# Nanobody replacements against a bacterial protease inhibitor I42 family protein

The target, a bacterial protease inhibitor I42 family protein or one domain of it: MIDICLGERIRIRLPENATTGYRWAIDHVDQTLIETITTEPHYPSNAVGSGGEVEFIFQSKKIGSGEIALKHWRHWEGDSSITQRFLLHFNVRS

The starting nanobody, numbered sequentially along its chain: DVQLQASGGGSVQAGGSLRLSCVASQNIFYSFVAGWYRQVPGSQRERVALIFVGVINYAGSVEGRFTISRDNAKNSIYLQMNNLKPEDSAVYYCRAVREDEYWGQGTQVTVSS

Predicted structure:
């Protein structure tokens, strides 16, 4: 559970090795409370055989409580391929 | 029983950079909500940045200029402060909280115009 102020951003960085075909994706978010700003890889550019990170950025737009749910999967294999889940509970206050 | 020691403060001209460090006496940062707060005399402590497992948040006034990071092997968190402004002058405190709450002693940052 984290508390943030209205207008602030939540950054979520998760390990990801894109060569496996597994990617983090949004499972669900409360779009009335937050909006997705960007999703982009943050791979170490020179790491041999590297895993890296993906960063999800959300911006709060309304006071309230909600959650962000992410899943690590191969989208073409569906939900049975999910290997990890991430759940963050948050409050937005003034 | 847990001690947090903040360091790295100092005096710098506007536009300059500083890097703060906070070392814990026990390995706690991997699971605690950790962060940096700052206080000007006569004001409340304000949140500057937090880090929790992969989650990062910054106060709006420092977004894009400050970067929080964690090194679990060194039991440490850091705050890289770039493009410093006179209004960033304050005592900076590190904090770690789960069921218990711990604060560092603080380190002074002074930015001259």
């Amino acid at each position: 559970m984290i508390d943030i102020c209205l207008g602030e951003r939540i950054r979520i960085r998760l390990p990801e090795n894109a060569t496996t075909g597994y990617r983090w994706a949004i499972d669900h978010v409360d779009q009335t409370l937050i909006e997705t700003i960007t999703t982009e890889p943050h791979y170490p550019s020179n790491a041999v055989g590297s895993g890296g990170e993906v960063e999800f950025i959300f911006q709060s737009k309304k006071i309230g409580s909600g959650e962000i749910a992410l899943k690590h999967w191969r989208h073409w294999e569906g939900d049975s391929s999910i290997t990890q889940r991430f759940l963050l509970h948050f409050n937005v206050r003034s | 029983d847990v001690q947090l020691q903040a360091s790295g403060g100092g005096s710098v001209q506007a536009g300059g950079s500083l890097r703060l460090s906070c070392v814990a006496s026990q390995n706690i940062f991997y699971s605690f909500v950790a962060g940096w707060y700052r206080q000007v005399p006569g004001s409340q402590r304000e949140r500057v940045a937090l880090i929790f497992v992969g989650v990062i948040n910054y106060a709006g006034s420092v977004e894009g200029r400050f970067t929080i990071s964690r090194d679990n092997a060194k039991n440490s968190i850091y705050l890289q402060m770039n493009n410093l402004k006179p209004e960033d002058s304050a005592v900076y405190y590190c904090r770690a909280v789960r069921e218990d709450e711990y604060w560092g002693q603080g380190t002074q940052v002074t930015v001259s115009s």

All structures and outcomes described here were predicted by a model, and none was measured in an experiment.

## Trial 1: histidine in place of Phe52, threonine in place of Ile56

These CDR2 replacements came out ahead in the prediction, and the variant became the current lead. Unlike Phe52, His52 rested against target Ile2, as binder Val33 and Leu50 now did. Thr56 kept the backbone hydrogen bond to target Arg11 but gave up isoleucine's packing on target Arg11 and Arg13, and binder Tyr58 also lost its contact. Better cover of the hydrophobic Ile2 may have outweighed these losses, though neither replacement could be credited alone.

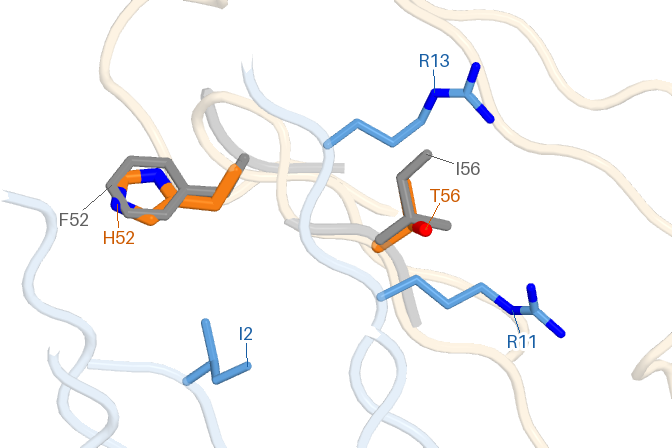
His52 and Thr56 near target Ile2, Arg11 and Arg13, with old side chains gray, new ones orange and target residues blue. Each close-up shows one of several predicted models, with close polar atoms joined by dashes; only those that persist from model to model count as bonds in the text.

## Trial 2: glutamine in place of Thr56

Glutamine was predicted to be damaging. The backbone bond to target Arg11 survived, but binder Val33 and Leu50 left target Ile2, and framework Arg47 lost a hydrogen bond to the backbone of target Asp3. The longer side chain may have shifted how the nanobody sat.

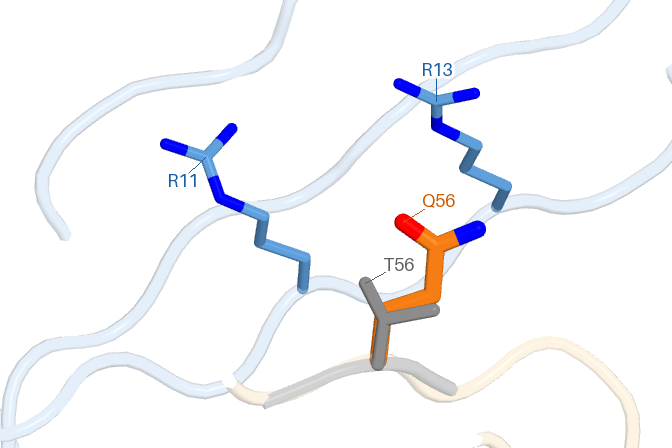
Glutamine in place of Thr56, with target Arg11 and Arg13.

## Trial 3: alanine in place of Thr56, histidine in place of Asn57

This pair came out far behind in the prediction, and no reliable complex emerged. Asn57 had packed against target Ile4 and hydrogen-bonded to target Glu8 and the Arg9 backbone. A histidine ring might not fit that network, although alanine, which favors strands less than threonine does, could also have contributed.

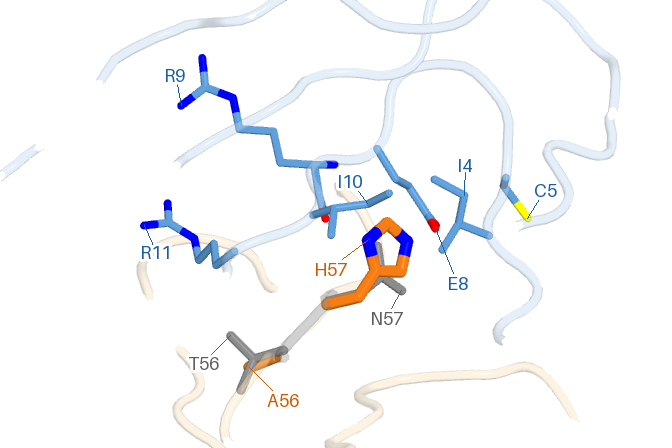
Ala56 and His57 laid onto the earlier pose, near target Ile4, Glu8, Arg9 and Arg11.

## Trial 4: proline in place of Gly54

Proline was predicted to be advantageous and was carried forward. Glycine had offered only a backbone hydrogen bond to target Arg13. Proline kept it and set its nonpolar ring against target Ile12, Leu14 and Phe86, while binder Tyr58 returned to target Arg11. Filling this hydrophobic patch was the likely benefit.

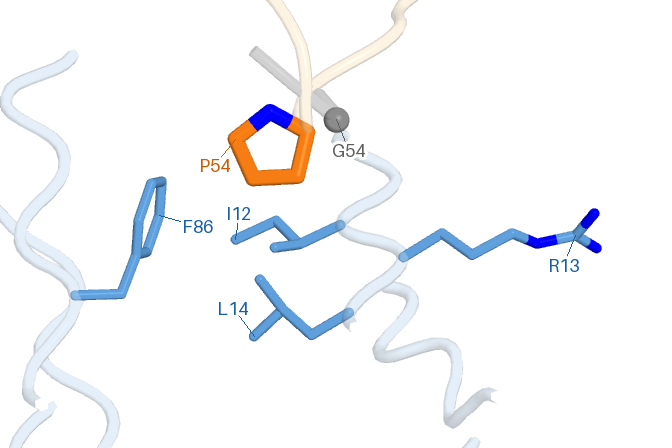
Proline in place of Gly54, with target Ile12, Arg13, Leu14 and Phe86.

## Trial 5: tryptophan in place of Val55, lysine in place of Thr56

The prediction put this variant far behind the current lead and could not place it with confidence. Val55 had nestled against target Phe86 and Leu88, where tryptophan may have been too bulky. Lysine would also have brought positive charge near target Arg11, threonine's backbone partner.

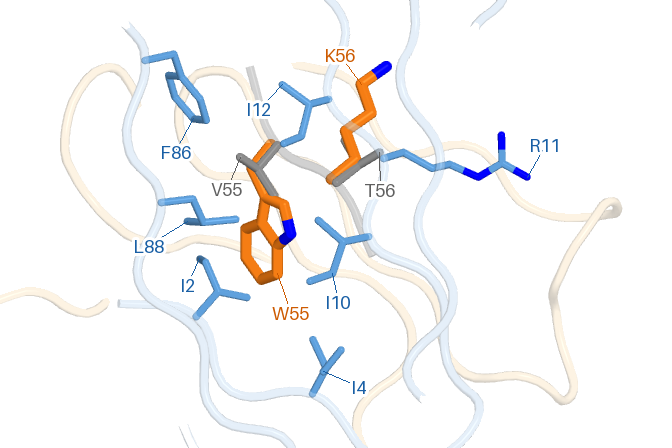
Trp55 and Lys56 laid onto the earlier pose, near target Arg11, Phe86 and Leu88.

## Trial 6: isoleucine in place of Val33, threonine in place of Val97

Together these came out ahead in the prediction, and both were kept. In CDR1, Val33 only grazed target Met1 in this comparison, whereas the longer isoleucine made a hydrophobic contact with target Ile2. Position 97, in CDR3, had no lasting contact before or after.

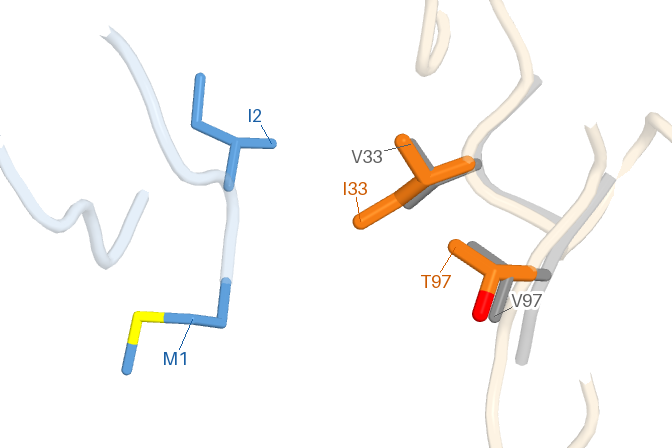
Isoleucine in place of Val33 and threonine in place of Val97, with target Met1 and Ile2.

## Trial 7: arginine in place of Tyr58

This CDR2 replacement was predicted to be severely damaging. Tyrosine had lain against target Arg11, a favorable pairing of an aromatic ring with a cation. Arginine still touched that residue but put two positive charges together, so repulsion was the probable cause.

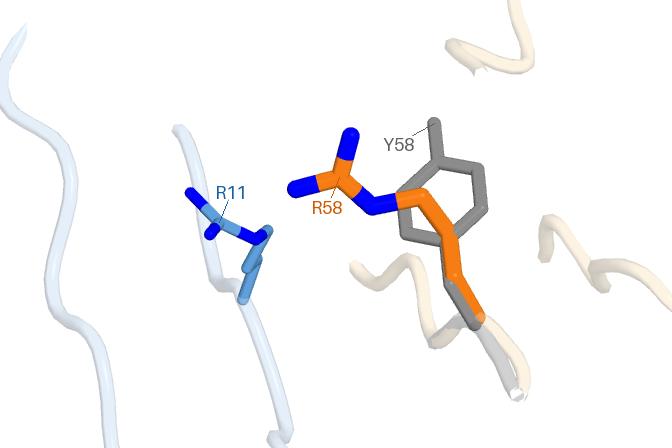
Arginine in place of Tyr58, with target Arg11.

## Trial 8: tyrosine in place of Phe32

The added hydroxyl was predicted to be tolerated, and the current lead stayed as it was. Neither ring at this CDR1 position engaged the target steadily.

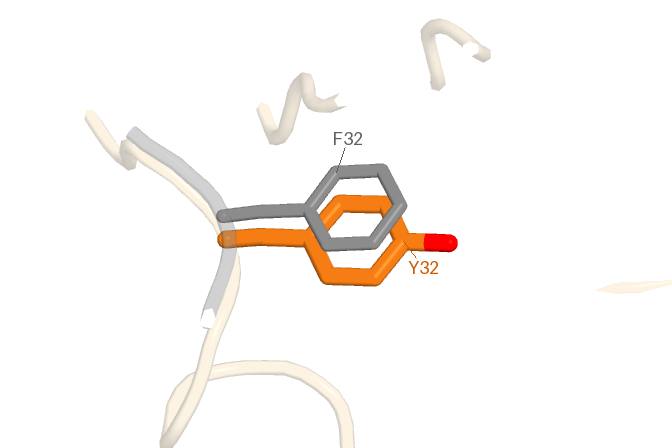
Tyrosine in place of Phe32, with no target residue close enough to draw.

## Trial 9: tryptophan in place of Pro54

Tryptophan came out behind in the prediction. It retained the backbone bond to target Arg13 and spread over target Arg13, Leu14, Pro15 and Phe86, but missed Ile12. The new contacts apparently did not make up for that loss, or for the loss of proline's rigidity.

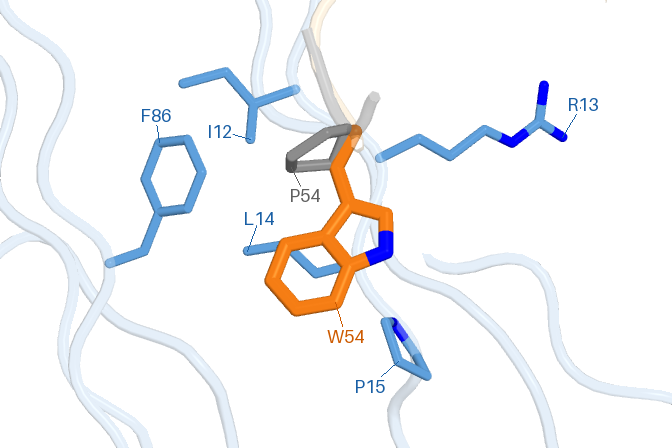
Tryptophan in place of Pro54, with target Ile12, Arg13, Leu14, Pro15 and Phe86.

## Trial 10: arginine in place of Glu99

This charge reversal came out about level in the prediction and was not kept. Neither side chain at this CDR3 position had a steady partner on the target, which probably explained why charge mattered so little here.

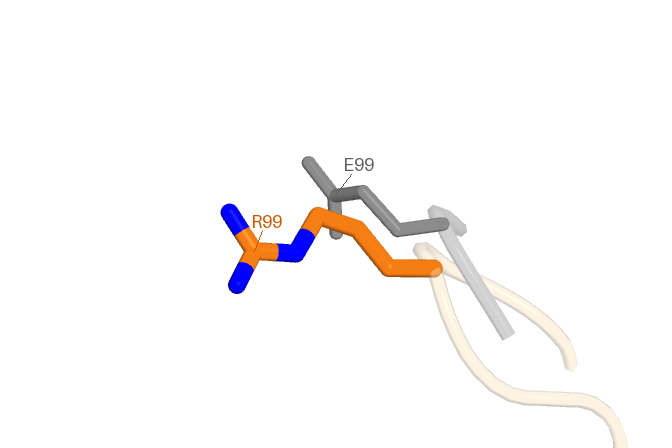
Arginine in place of Glu99, with no target residue within drawing range.

## Trial 11: leucine in place of Pro54, asparagine in place of Tyr58

The combination was predicted to be damaging. Leucine preserved proline's contacts except the one with target Ile12. Asn58 left target Arg11 and merely brushed target Glu8 and Arg9. In the framework, Glu63 gained contact with target Arg9, while Arg47 lost its bond to target Asp3. Either replacement could have been responsible.

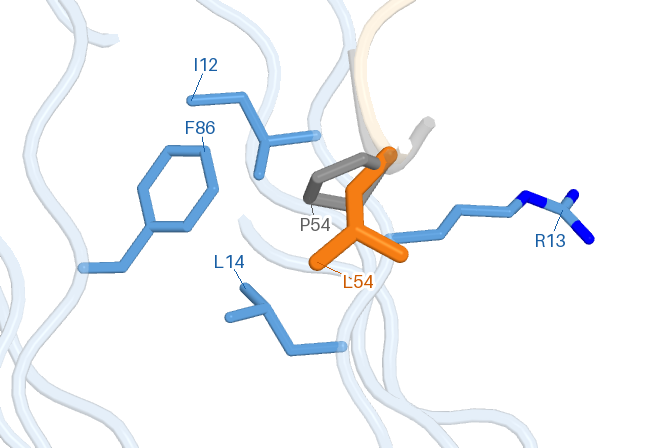
Leucine in place of Pro54, with target Ile12, Arg13, Leu14 and Phe86.

## Trial 12: tryptophan in place of Tyr58, glutamate in place of Ala59

These replacements fell far behind in the prediction, leaving no dependable pose. Tryptophan may have been too large for tyrosine's seat on target Arg11. Ala59 had lightly touched target Glu8, so a glutamate there may have been repelled.

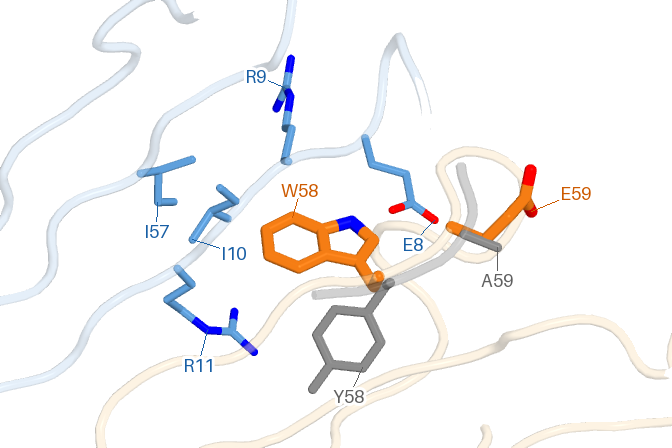
Trp58 and Glu59 laid onto the earlier pose, near target Glu8, Arg9, Ile10 and Arg11.

## Trial 13: threonine in place of Pro54, valine in place of Thr56

This pair was predicted to be highly damaging. Both backbone bonds persisted, and Thr54 added a hydrogen bond to the backbone of target Arg13. However, it packed only against target Phe86, abandoning Ile12 and Leu14, and binder Arg47 lost its bond to target Asp3. The extra polar bond may have been a poor exchange for hydrophobic cover, though valine's share was unknown.

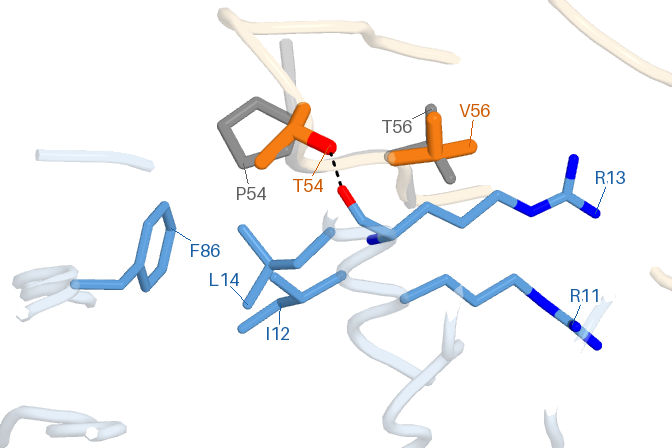
Thr54 and Val56, with target Arg11, Ile12, Arg13, Leu14 and Phe86.

## Trial 14: glycine in place of Val53

Glycine came out ahead in the prediction and joined the current lead. Neither residue at this CDR2 position made steady contact, and binder Arg47 lost its bond to target Asp3, so the contacts did not explain the gain. Glycine may have eased the backbone turn beside binder Pro54.

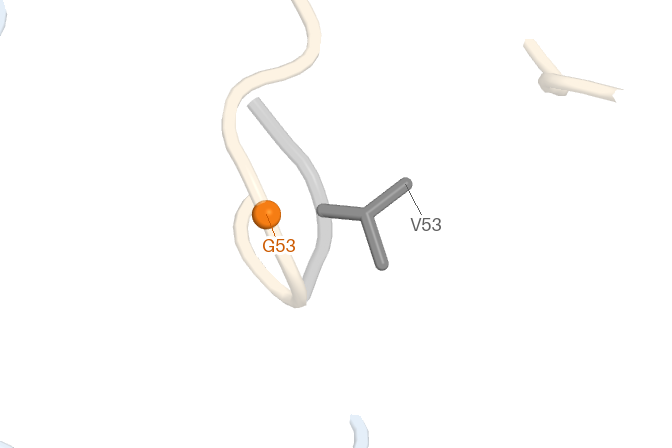
Glycine in place of Val53, with no target residue near enough to show.

## Trial 15: leucine in place of Ile33, phenylalanine in place of Tyr58

The pair was predicted to be tolerated but was not adopted. Phenylalanine still lay against target Arg11, suggesting that the ring mattered more than the hydroxyl. Ile33 by now only skimmed target Met1 and Ile2, and leucine held neither steadily. Binder His52 also slipped off target Ile2.

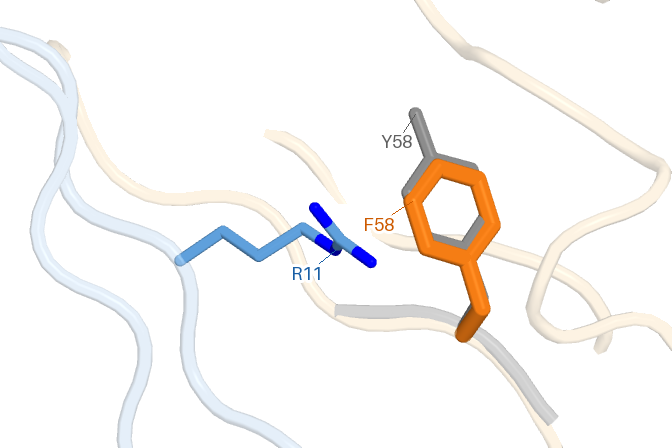
Phenylalanine in place of Tyr58, with target Arg11.

## Trial 16: valine in place of Leu50, arginine in place of Pro54

In the prediction, this CDR2 variant came out behind. The shorter Val50 scarcely reached target Ile2, which binder His52 also lost. Arg54 made the same contacts as tryptophan had and likewise missed target Ile12. Weaker packing at either hydrophobic site could have accounted for the result.

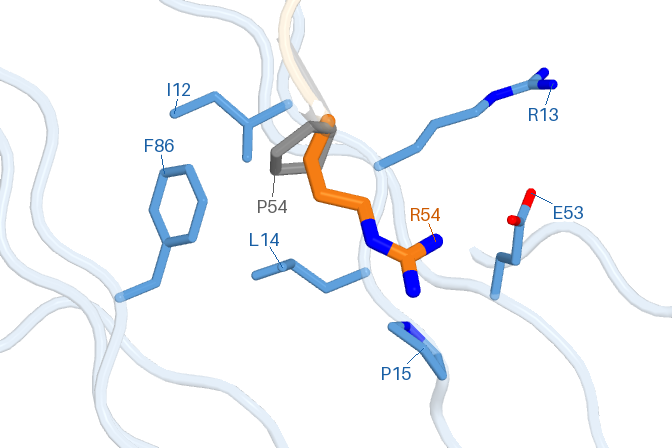
Arginine in place of Pro54, with target Ile12, Arg13, Leu14, Pro15 and Phe86.

## Trial 17: valine in place of Thr97

Restoring valine was predicted to be tolerated, and Thr97 stayed. Neither residue held a contact with the target. This suggested that the gain in trial 6 had come mainly from Ile33.

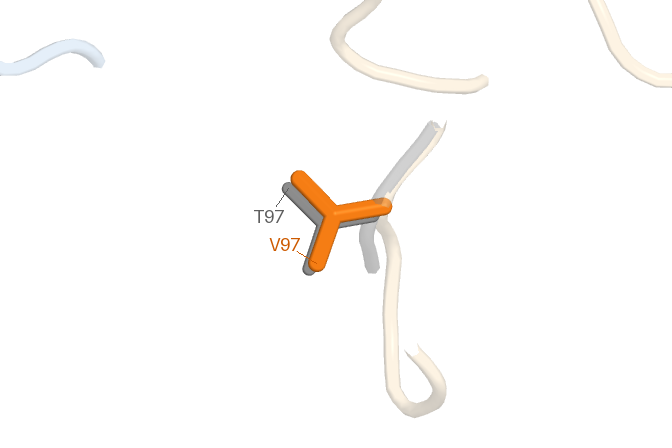
Valine in place of Thr97, with no target residue close enough to appear.

## Trial 18: arginine in place of both Leu50 and Val55

The double replacement came out far behind in the prediction, and the nanobody took a different pose. Leu50 had covered target Ile2, and Val55 had covered target Phe86 and Leu88. Neither arginine found a stable contact, plausibly because burying charge against nonpolar surfaces is costly.

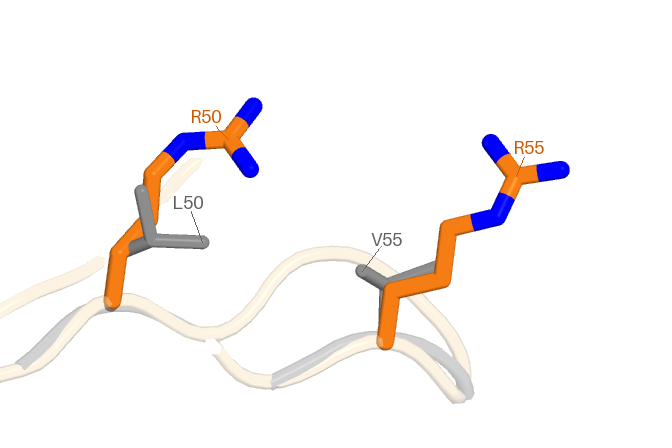
Arg50 and Arg55, with the old binder laid onto the new pose and no target residue close enough to draw.

## The final design and what the predictions favored

The best design was that of trial 14, carrying Ile33, His52, Gly53, Pro54, Thr56 and Thr97. It came out far ahead of the start in the prediction, with a confidently modelled interface.

Final sequence: DVQLQASGGGSVQAGGSLRLSCVASQNIFYSFIAGWYRQVPGSQRERVALIHGPVTNYAGSVEGRFTISRDNAKNSIYLQMNNLKPEDSAVYYCRATREDEYWGQGTQVTVSS

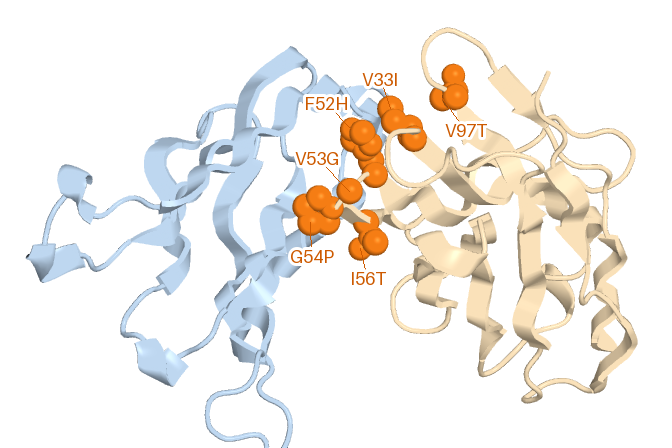
The final complex, with the target pale blue, the binder pale orange and side chains that differ from the start as orange spheres.

The predictions favored a CDR2 that paired with a target strand, through backbone hydrogen bonds from Pro54 to target Arg13 and from Thr56 to target Arg11. Threonine at 56 fared better than glutamine. Compact nonpolar side chains suited the adjoining patch: Pro54, the only residue tried there that packed against target Ile12, and Val55 against target Phe86 and Leu88. Binder Leu50 and His52 covered target Ile2, and glycine was preferred at 53.

On the polar side, the favored design used Asn57 to bond with target Glu8 and the Arg9 backbone, and an aromatic ring at 58, tyrosine or apparently phenylalanine, against target Arg11. Framework Arg47 and Glu63 formed salt bridges with target Glu8 and Arg11, respectively.

The predictions argued against positive charge at binder position 58 and against giving up Pro54. Paired replacements also warned, less conclusively, against bulk or charge at 55, arginine at 50, histidine at 57, tryptophan at 58 and an acid at 59.